The target is the Required for excision 1-B domain containing protein from Euteleostomi.

Target sequence: YRSRALGSLTGRERAPGRCPTSPPPLSLPPPPQTDEAVRALLQRFYALQGERVEAYRLLEEGHRAYLSSAPHYDFPRYRQLVHELTLGFSRISREVLQLQARLRDQHGRPELAQHLARLQEREQEKLQLTAQLQLARQRVQDEPGVDAHQQEVLIKTIEAISEILQDLKYDSEEAE

Starting binder: EVKRRRKQFKKFYELLKEFWRKQMGLPIAERPAAELEEAEEEEEEAEKEFDRMYDEYEKSFEKLEKEEEEQ

Structure prediction before any mutation:
Amino acid sequence: YRSRALGSLTGRERAPGRCPTSPPPLSLPPPPQTDEAVRALLQRFYALQGERVEAYRLLEEGHRAYLSSAPHYDFPRYRQLVHELTLGFSRISREVLQLQARLRDQHGRPELAQHLARLQEREQEKLQLTAQLQLARQRVQDEPGVDAHQQEVLIKTIEAISEILQDLKYDSEEAE
Amino acid sequence: EVKRRRKQFKKFYELLKEFWRKQMGLPIAERPAAELEEAEEEEEEAEKEFDRMYDEYEKSFEKLEKEEEEQ
Repeated sequence: YRSRALGSLTGRERAPGRCPTSPPPLSLPPPPQTDEAVRALLQRFYALQGERVEAYRLLEEGHRAYLSSAPHYDFPRYRQLVHELTLGFSRISREVLQLQARLRDQHGRPELAQHLARLQEREQEKLQLTAQLQLARQRVQDEPGVDAHQQEVLIKTIEAISEILQDLKYDSEEAE
Repeated sequence: EVKRRRKQFKKFYELLKEFWRKQMGLPIAERPAAELEEAEEEEEEAEKEFDRMYDEYEKSFEKLEKEEEEQ
């Protein structure tokens, strides 16, 4: 695989003495590059949200496979998956932070950057609930004497809250 | 046997707590100082919940190991 440099052909601003002969009298609207650039940033954000959905699916699938390997749990495989997904979630969050900064600092859209920041807070809440959910499910299988019914009610409550957080993230995006 | 299951769960717990910590340790949202203190309190409370879940599990295994020794 070979990446192509997208470098600009020049890194310098033009000399201030340059004058066009005349601007068009009316009527070129500003170039649509700013609106297109903002749209591209939001499209990248939605793509990153899709990567999160897939990462949560892989994490759930991996834990289910781990549970199925009882009583000789395949911990090395599960640990590797969790490690890879940790790096993936971290990369996605760093890219979202970069999108926020560009929306705020390069495009003058602090209201959009703030929306992304609020959605990122919901994401952190979901990550916390996800870890607690897997721990609760593991307790049900492993802990002697656990009240399985009581733990299953807790699990369903956490799942419901996590789904609400996910829905809020998408509903909020559509409102913009 | 019980000791093996206890050790396996401890490794699982530590992995999930580390997963959560690495997500919370990122500078994902820059916040004013007042919001930073509130976020630190929320992180502290969440860590206490992880520790509480682990402590309950450890107590169950301690009880089971005691019962095996008495038999």

All structures and binding changes described here are computed rather than measured.

## Variant 1

Our model suggests that P27L, S60Q and F61Y together enhance recognition of the target. In the binder's first helix, P27 only grazes target L97, whereas L27 packs against target E123, Q124 and L127. In the second helix, Q60 loses serine's hydrogen bond to target E143, while Y61 adds one to the target's D142 backbone. Leucine's reach and helix preference may help, but its contribution is not isolated. This variant becomes the reference, the design on which further replacements are made.

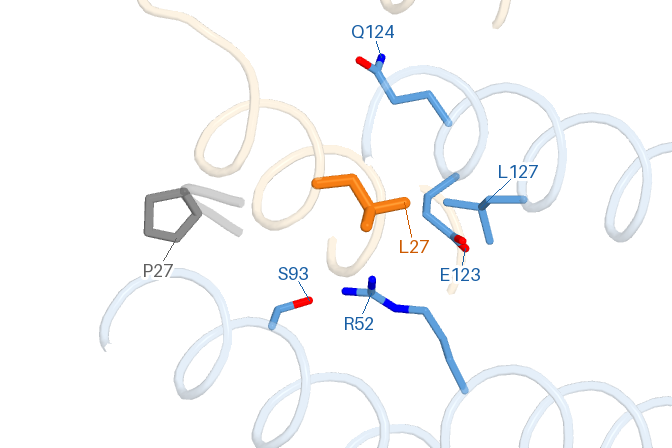
P27L near target E123, Q124 and L127, with the old binder overlaid on the new pose (old side chain gray, new orange, target residues blue). Dashes in these pictures mark polar contacts in a single prediction; the text follows the consensus of the predictions, so the two can differ.

## Variant 2

Y57A on the binder raises predicted binding over the reference. This second-helix tyrosine lies against target R139 and E143; alanine keeps only R139. Binder Y13 and M53 gain packing on target L135 and A136, respectively, although contacts with target P144 lapse. Removing the ring may let the helices settle more favorably. Y57A is carried forward.

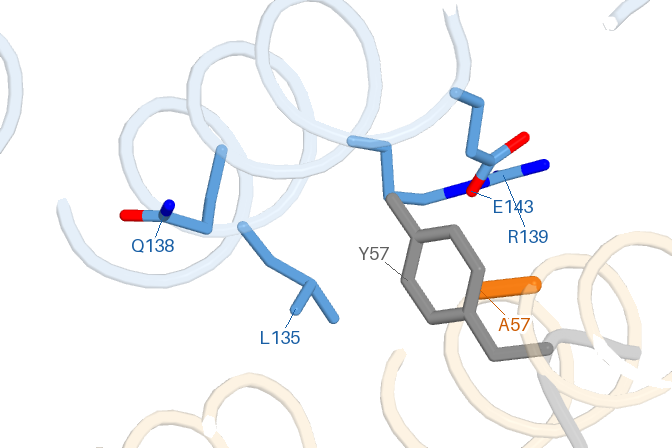
Y57A beside target R139 and E143.

## Variant 3

Within the binder, F12L, W20L and Q23I leave predicted affinity about the same. All lie in the first helix. L12 retains target Y78, L135 and Q138 but loses H63, Y66 and Q134. L20 adds target Q128, and I23 trades a hydrogen bond to target S90 for packing against T86. Gains and losses may cancel, and the reference stands.

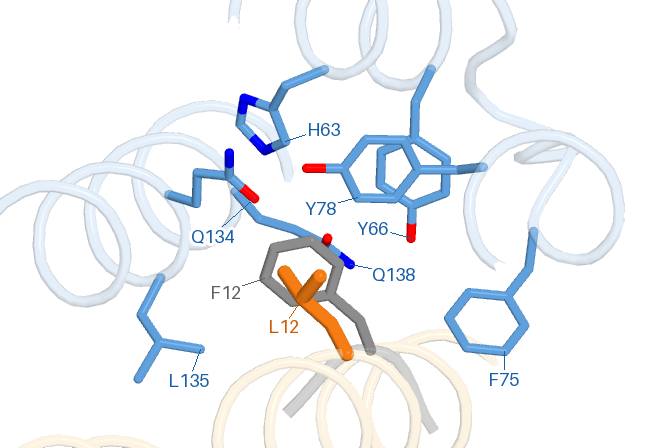
F12L among target H63, Y66, Y78, L135 and Q138.

## Variant 4

Consider L16F, R31Q and E56D. Relative to the reference, predicted affinity is sharply lowered. In the first helix, F16 reaches target L59 but leaves L135. Loop residue Q31 loses arginine's hydrogen bond to target Q124, and the shorter D56 in the second helix loses the salt bridge to target R139. Any of these could contribute, and none is kept.

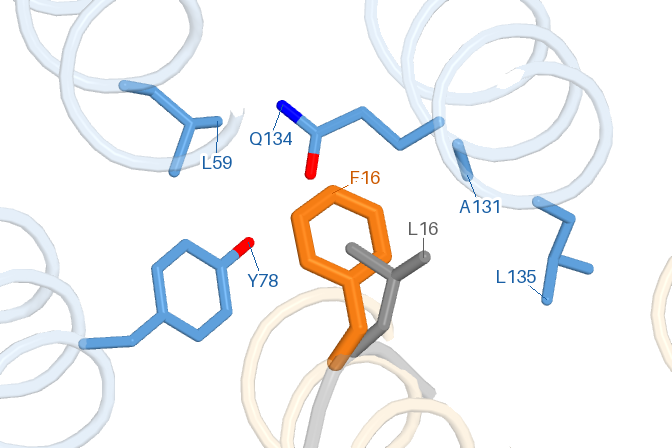
L16F near target L59, A131, Q134 and L135.

## Variant 5

The predicted affinity conferred by F12Q, F50Y and Q60T trails that of the reference by a wide margin. Q12 hydrogen-bonds to target H63 but gives up most of phenylalanine's packing, a plausible cost of placing a polar group among aromatic rings. In the second helix, Y50 keeps its partners, while T60 loses target V146 and Q150.

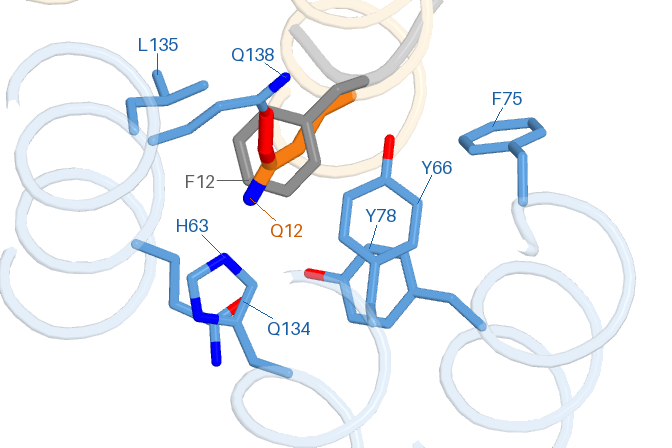
F12Q among target H63, Y66, Y78 and Q138.

## Variant 6

Our model suggests that E42S, Y54F and Q60S, all in the second helix, have little effect on recognition. S42 removes a negative charge near target E121, without evident net benefit. Position 54 hardly engages the target in either form. S60 loses target V146 but hydrogen-bonds to E143 as well as Q150. The reference is unchanged.

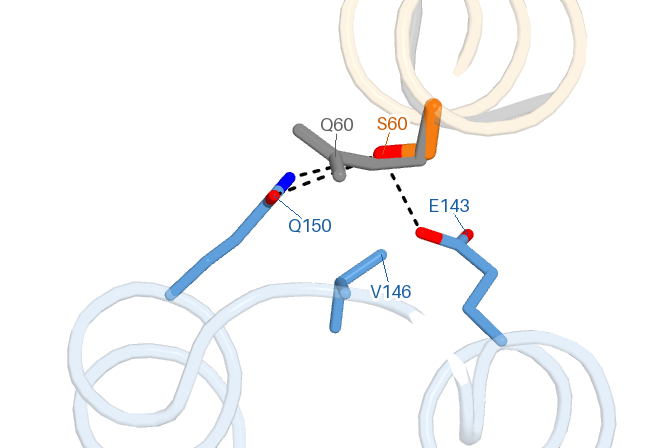
Q60S beside target E143, V146 and Q150.

## Variant 7

F12L and A46G on the binder put predicted binding far below the reference. L12 loses target H63 and Q134, and G46 lacks the methyl group that rested against target Q128. Glycine may also destabilize the second helix. Because F12L is tolerated in variant 3, suspicion falls on A46G, though the accompanying replacements there may have compensated.

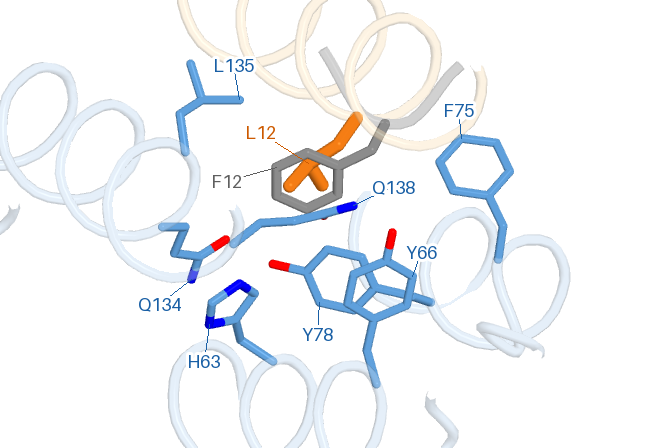
F12L among target H63, Y66, Y78, Q134 and L135.

## Variant 8

Within the binder, Q8F, P32F and L64V greatly decrease modelled affinity. First-helix F8 gains packing against target Y73, and second-helix position 64 moves from target G145 to P144. Position 32 shifts from target A117 and R118 to A113 and Q114, while binder A39 loses its backbone hydrogen bond to target Q124. Proline may hold the connecting loop in a useful shape.

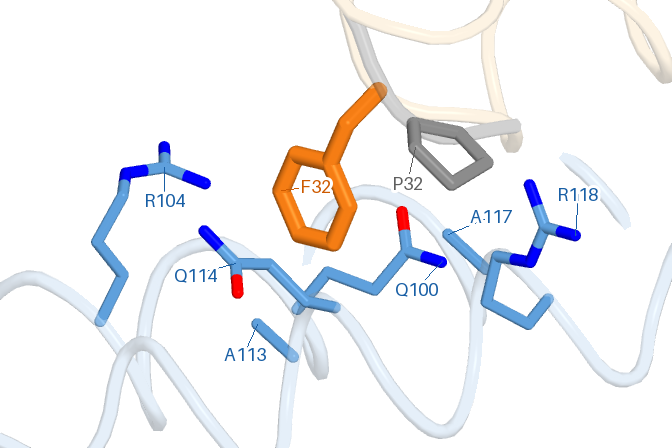
P32F near target A113, Q114, A117 and R118.

## Variant 9

Consider Q23L and A57D. Expected affinity falls far below the reference. L23 loses the hydrogen bond to target S90, but touches the same residues as the isoleucine tolerated in variant 3. D57 adds a salt bridge to target R139. These local contacts do not explain the drop, though some packing elsewhere disappears.

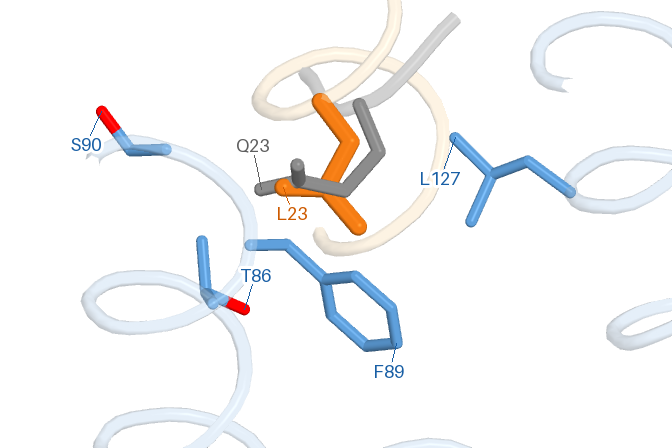
Q23L beside target T86, F89, S90 and L127.

## Variant 10

The computed affinity conferred by I28F, E49D and Q60R falls far short of the reference. F28, late in the first helix, gains packing against target Q124, and position 49 remains peripheral. R60 exchanges a hydrogen bond to target Q150 for a salt bridge with E143. The cause is unclear, although binder W20 and L27 both lose target L127.

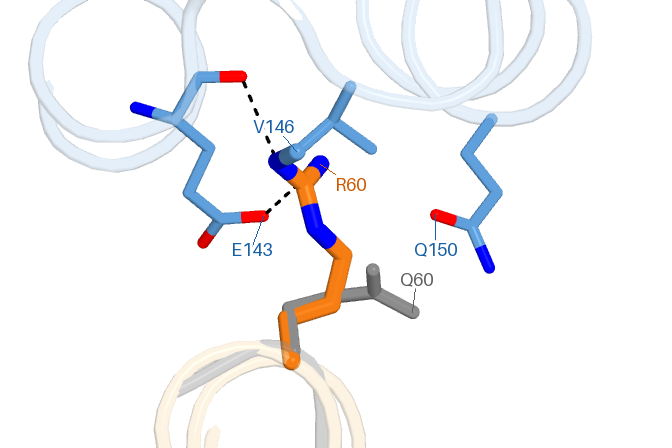
Q60R beside target E143, V146 and Q150.

## Variant 11

Our model suggests that M24Q and E30G enhance recognition. First-helix Q24 replaces methionine's packing against target Q124, L127 and Q128 with a hydrogen bond to Q124. Loop residue G30 sheds glutamate's side-chain contacts, including a salt bridge to target R52, but keeps its backbone bond to target Q100. Binder Q23 gains hydrogen bonds to the target backbone at T86 and S90. Glycine may ease the turn and let the helix seat better. Both replacements enter the reference.

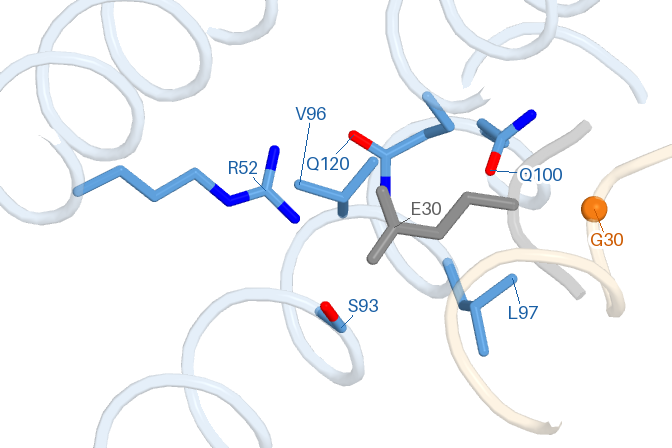
E30G near target R52, S93, L97, Q100 and Q120.

## Variant 12

A29V and R31S on the binder lower predicted binding against the new reference. V29, ending the first helix, keeps alanine's contact with target L97. S31 loses arginine's salt bridge to target E121 and hydrogen bond to Q124, and binder G30 loses its bond to target Q100. Weaker anchoring of the loop is a likely cause.

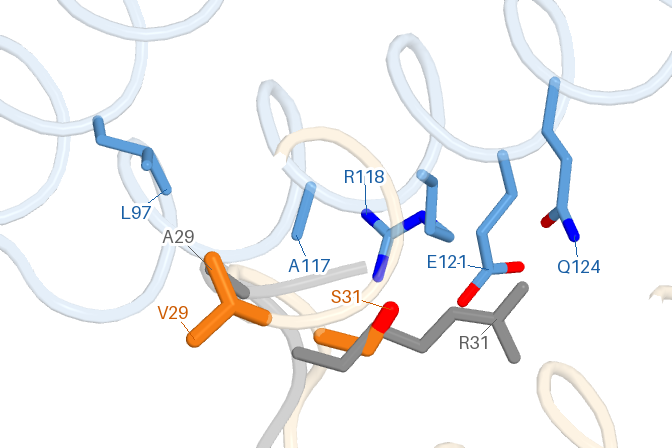
R31S and A29V near target L97, E121 and Q124.

## Variant 13

Within the binder, F9N and F12Y sharply decrease predicted affinity. First-helix F9 lies against target L135, Q138 and R139, whereas the small, polar asparagine only brushes Q138. Y12 keeps most ring contacts and hydrogen-bonds to target H63 and the Q134 backbone. Lost packing at position 9 seems the likelier cause, though burying a hydroxyl may also cost.

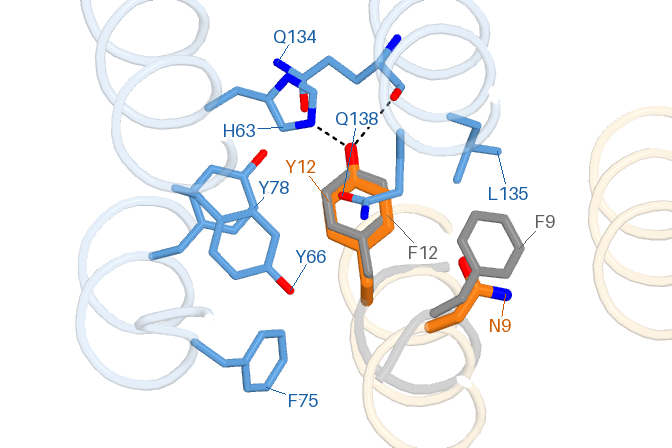
F12Y and F9N near target H63, Q134, L135 and Q138.

## Variant 14

Consider E67D. Relative to the reference, modelled affinity is essentially neither raised nor lowered. Neither acidic residue makes lasting target contact from this position near the binder's C-terminus. The replacement is not retained.

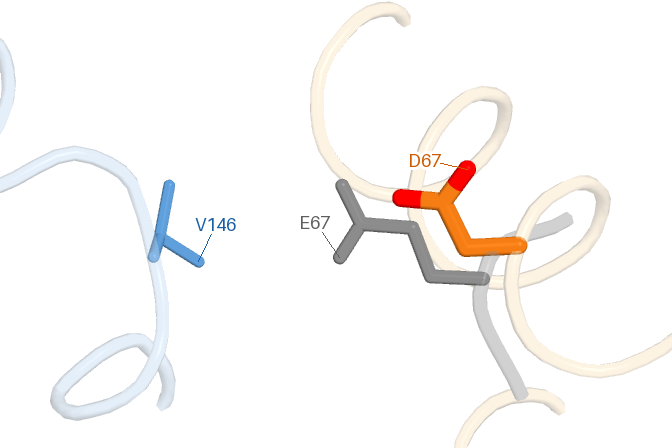
E67D with target V146.

## Variant 15

The expected affinity conferred by F12A and L15G lags far behind the reference. In the reference, F12 sits among target H63, Y66 and Y78, and L15 against target F75, Y78, R79 and V82. The variant cannot be placed reliably, so its contacts are unknown. Truncating both side chains probably removes a hydrophobic anchor, and glycine may weaken the first helix.

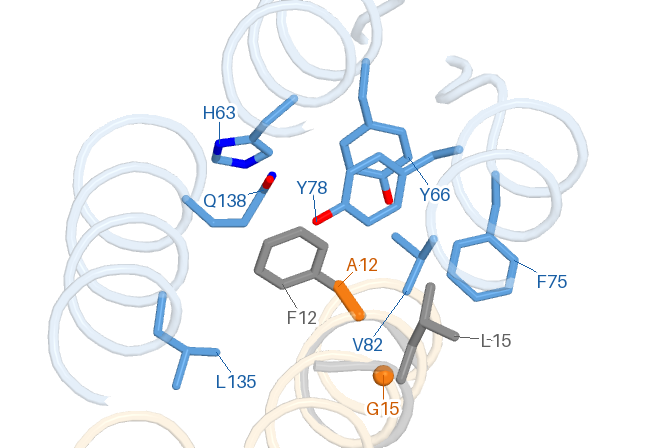
F12A and L15G overlaid on the earlier design's pose, near target Y66, F75, Y78 and V82.

## Variant 16

Our model suggests that R5K, K22R and L26F do not appreciably affect recognition. Along the first helix, position 5 remains marginal, R22 keeps target T86, and F26 keeps target S90, S93 and R94. Preserved charge and packing fit this outcome, and the reference stands.

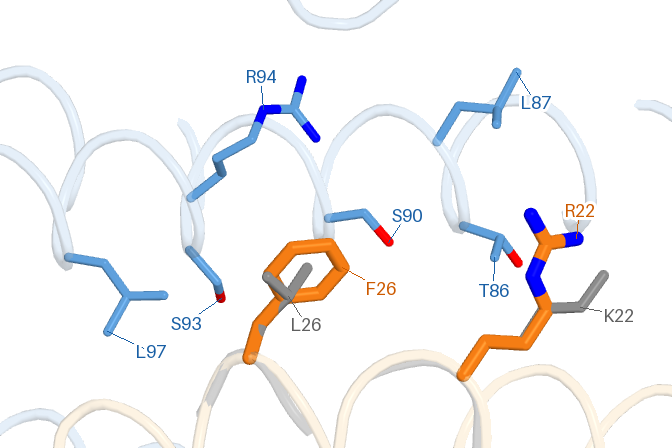
L26F and K22R beside target T86, S90, S93 and R94.

## Variant 17

Q8M and L16F on the binder bring predicted binding steeply down from the reference. M8 gains packing against target Y73 and F75. F16 reaches target L59, T130 and A131 but again leaves L135, while binder F12 loses target Y66 and Q138. The larger ring may displace its neighbors, consistent with variant 4, although L16F is never tested alone.

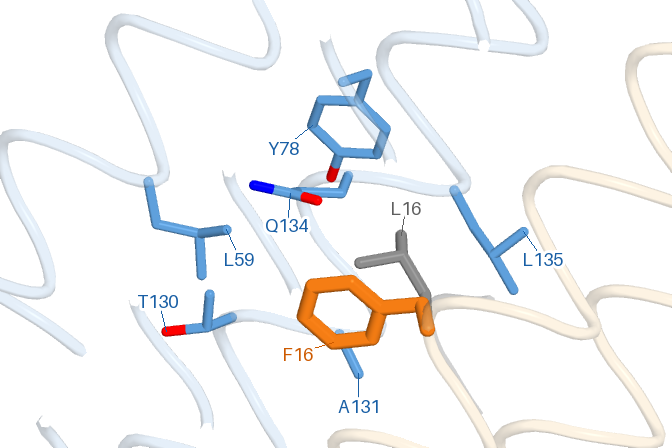
L16F near target L59, T130, A131, Q134 and L135.

## What the predictions favor

The best design is variant 11, which carries M24Q, P27L, E30G, Y57A, S60Q and F61Y. It is predicted to bind far better than the starting binder, with a confidently modelled interface.

Final sequence: EVKRRRKQFKKFYELLKEFWRKQQGLLIAGRPAAELEEAEEEEEEAEKEFDRMYDEAEKQYEKLEKEEEEQ

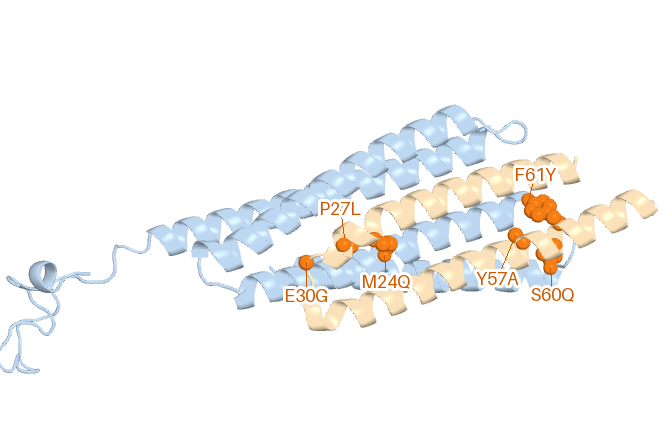
The final complex, with the target pale blue, the binder pale orange and side chains that differ from the start as orange spheres.

The predictions favor a hydrophobic face on the binder's first helix. F9, F12, L15 and L16 cover the target's aromatic patch around Y66, F75 and Y78 and the surface around L135, while binder F19 extends the packing to target F89 and L127. Further along, the favored design has hydrogen-bonding glutamines at 23 and 24 and leucine at 27, then a loop with glycine at 30, arginine at 31 facing target E121, and proline at 32.

On the second helix, alanine is preferred to tyrosine at 57, the only gain traced to a single replacement. The favored design also keeps A46, F50 and M53 for packing, and E56 paired with target R139. Conservative changes at binder positions 5, 22, 26, 54 and 67 appear tolerated, as does serine at 60.

The changes to avoid, inferred from combined replacements, are small or polar residues at binder positions 9 and 12, phenylalanine at 16, glycine at helical positions 15 and 46, and loss of R31 or P32. An added salt bridge or aromatic contact does not ensure better predicted binding, particularly when existing contacts are lost with it.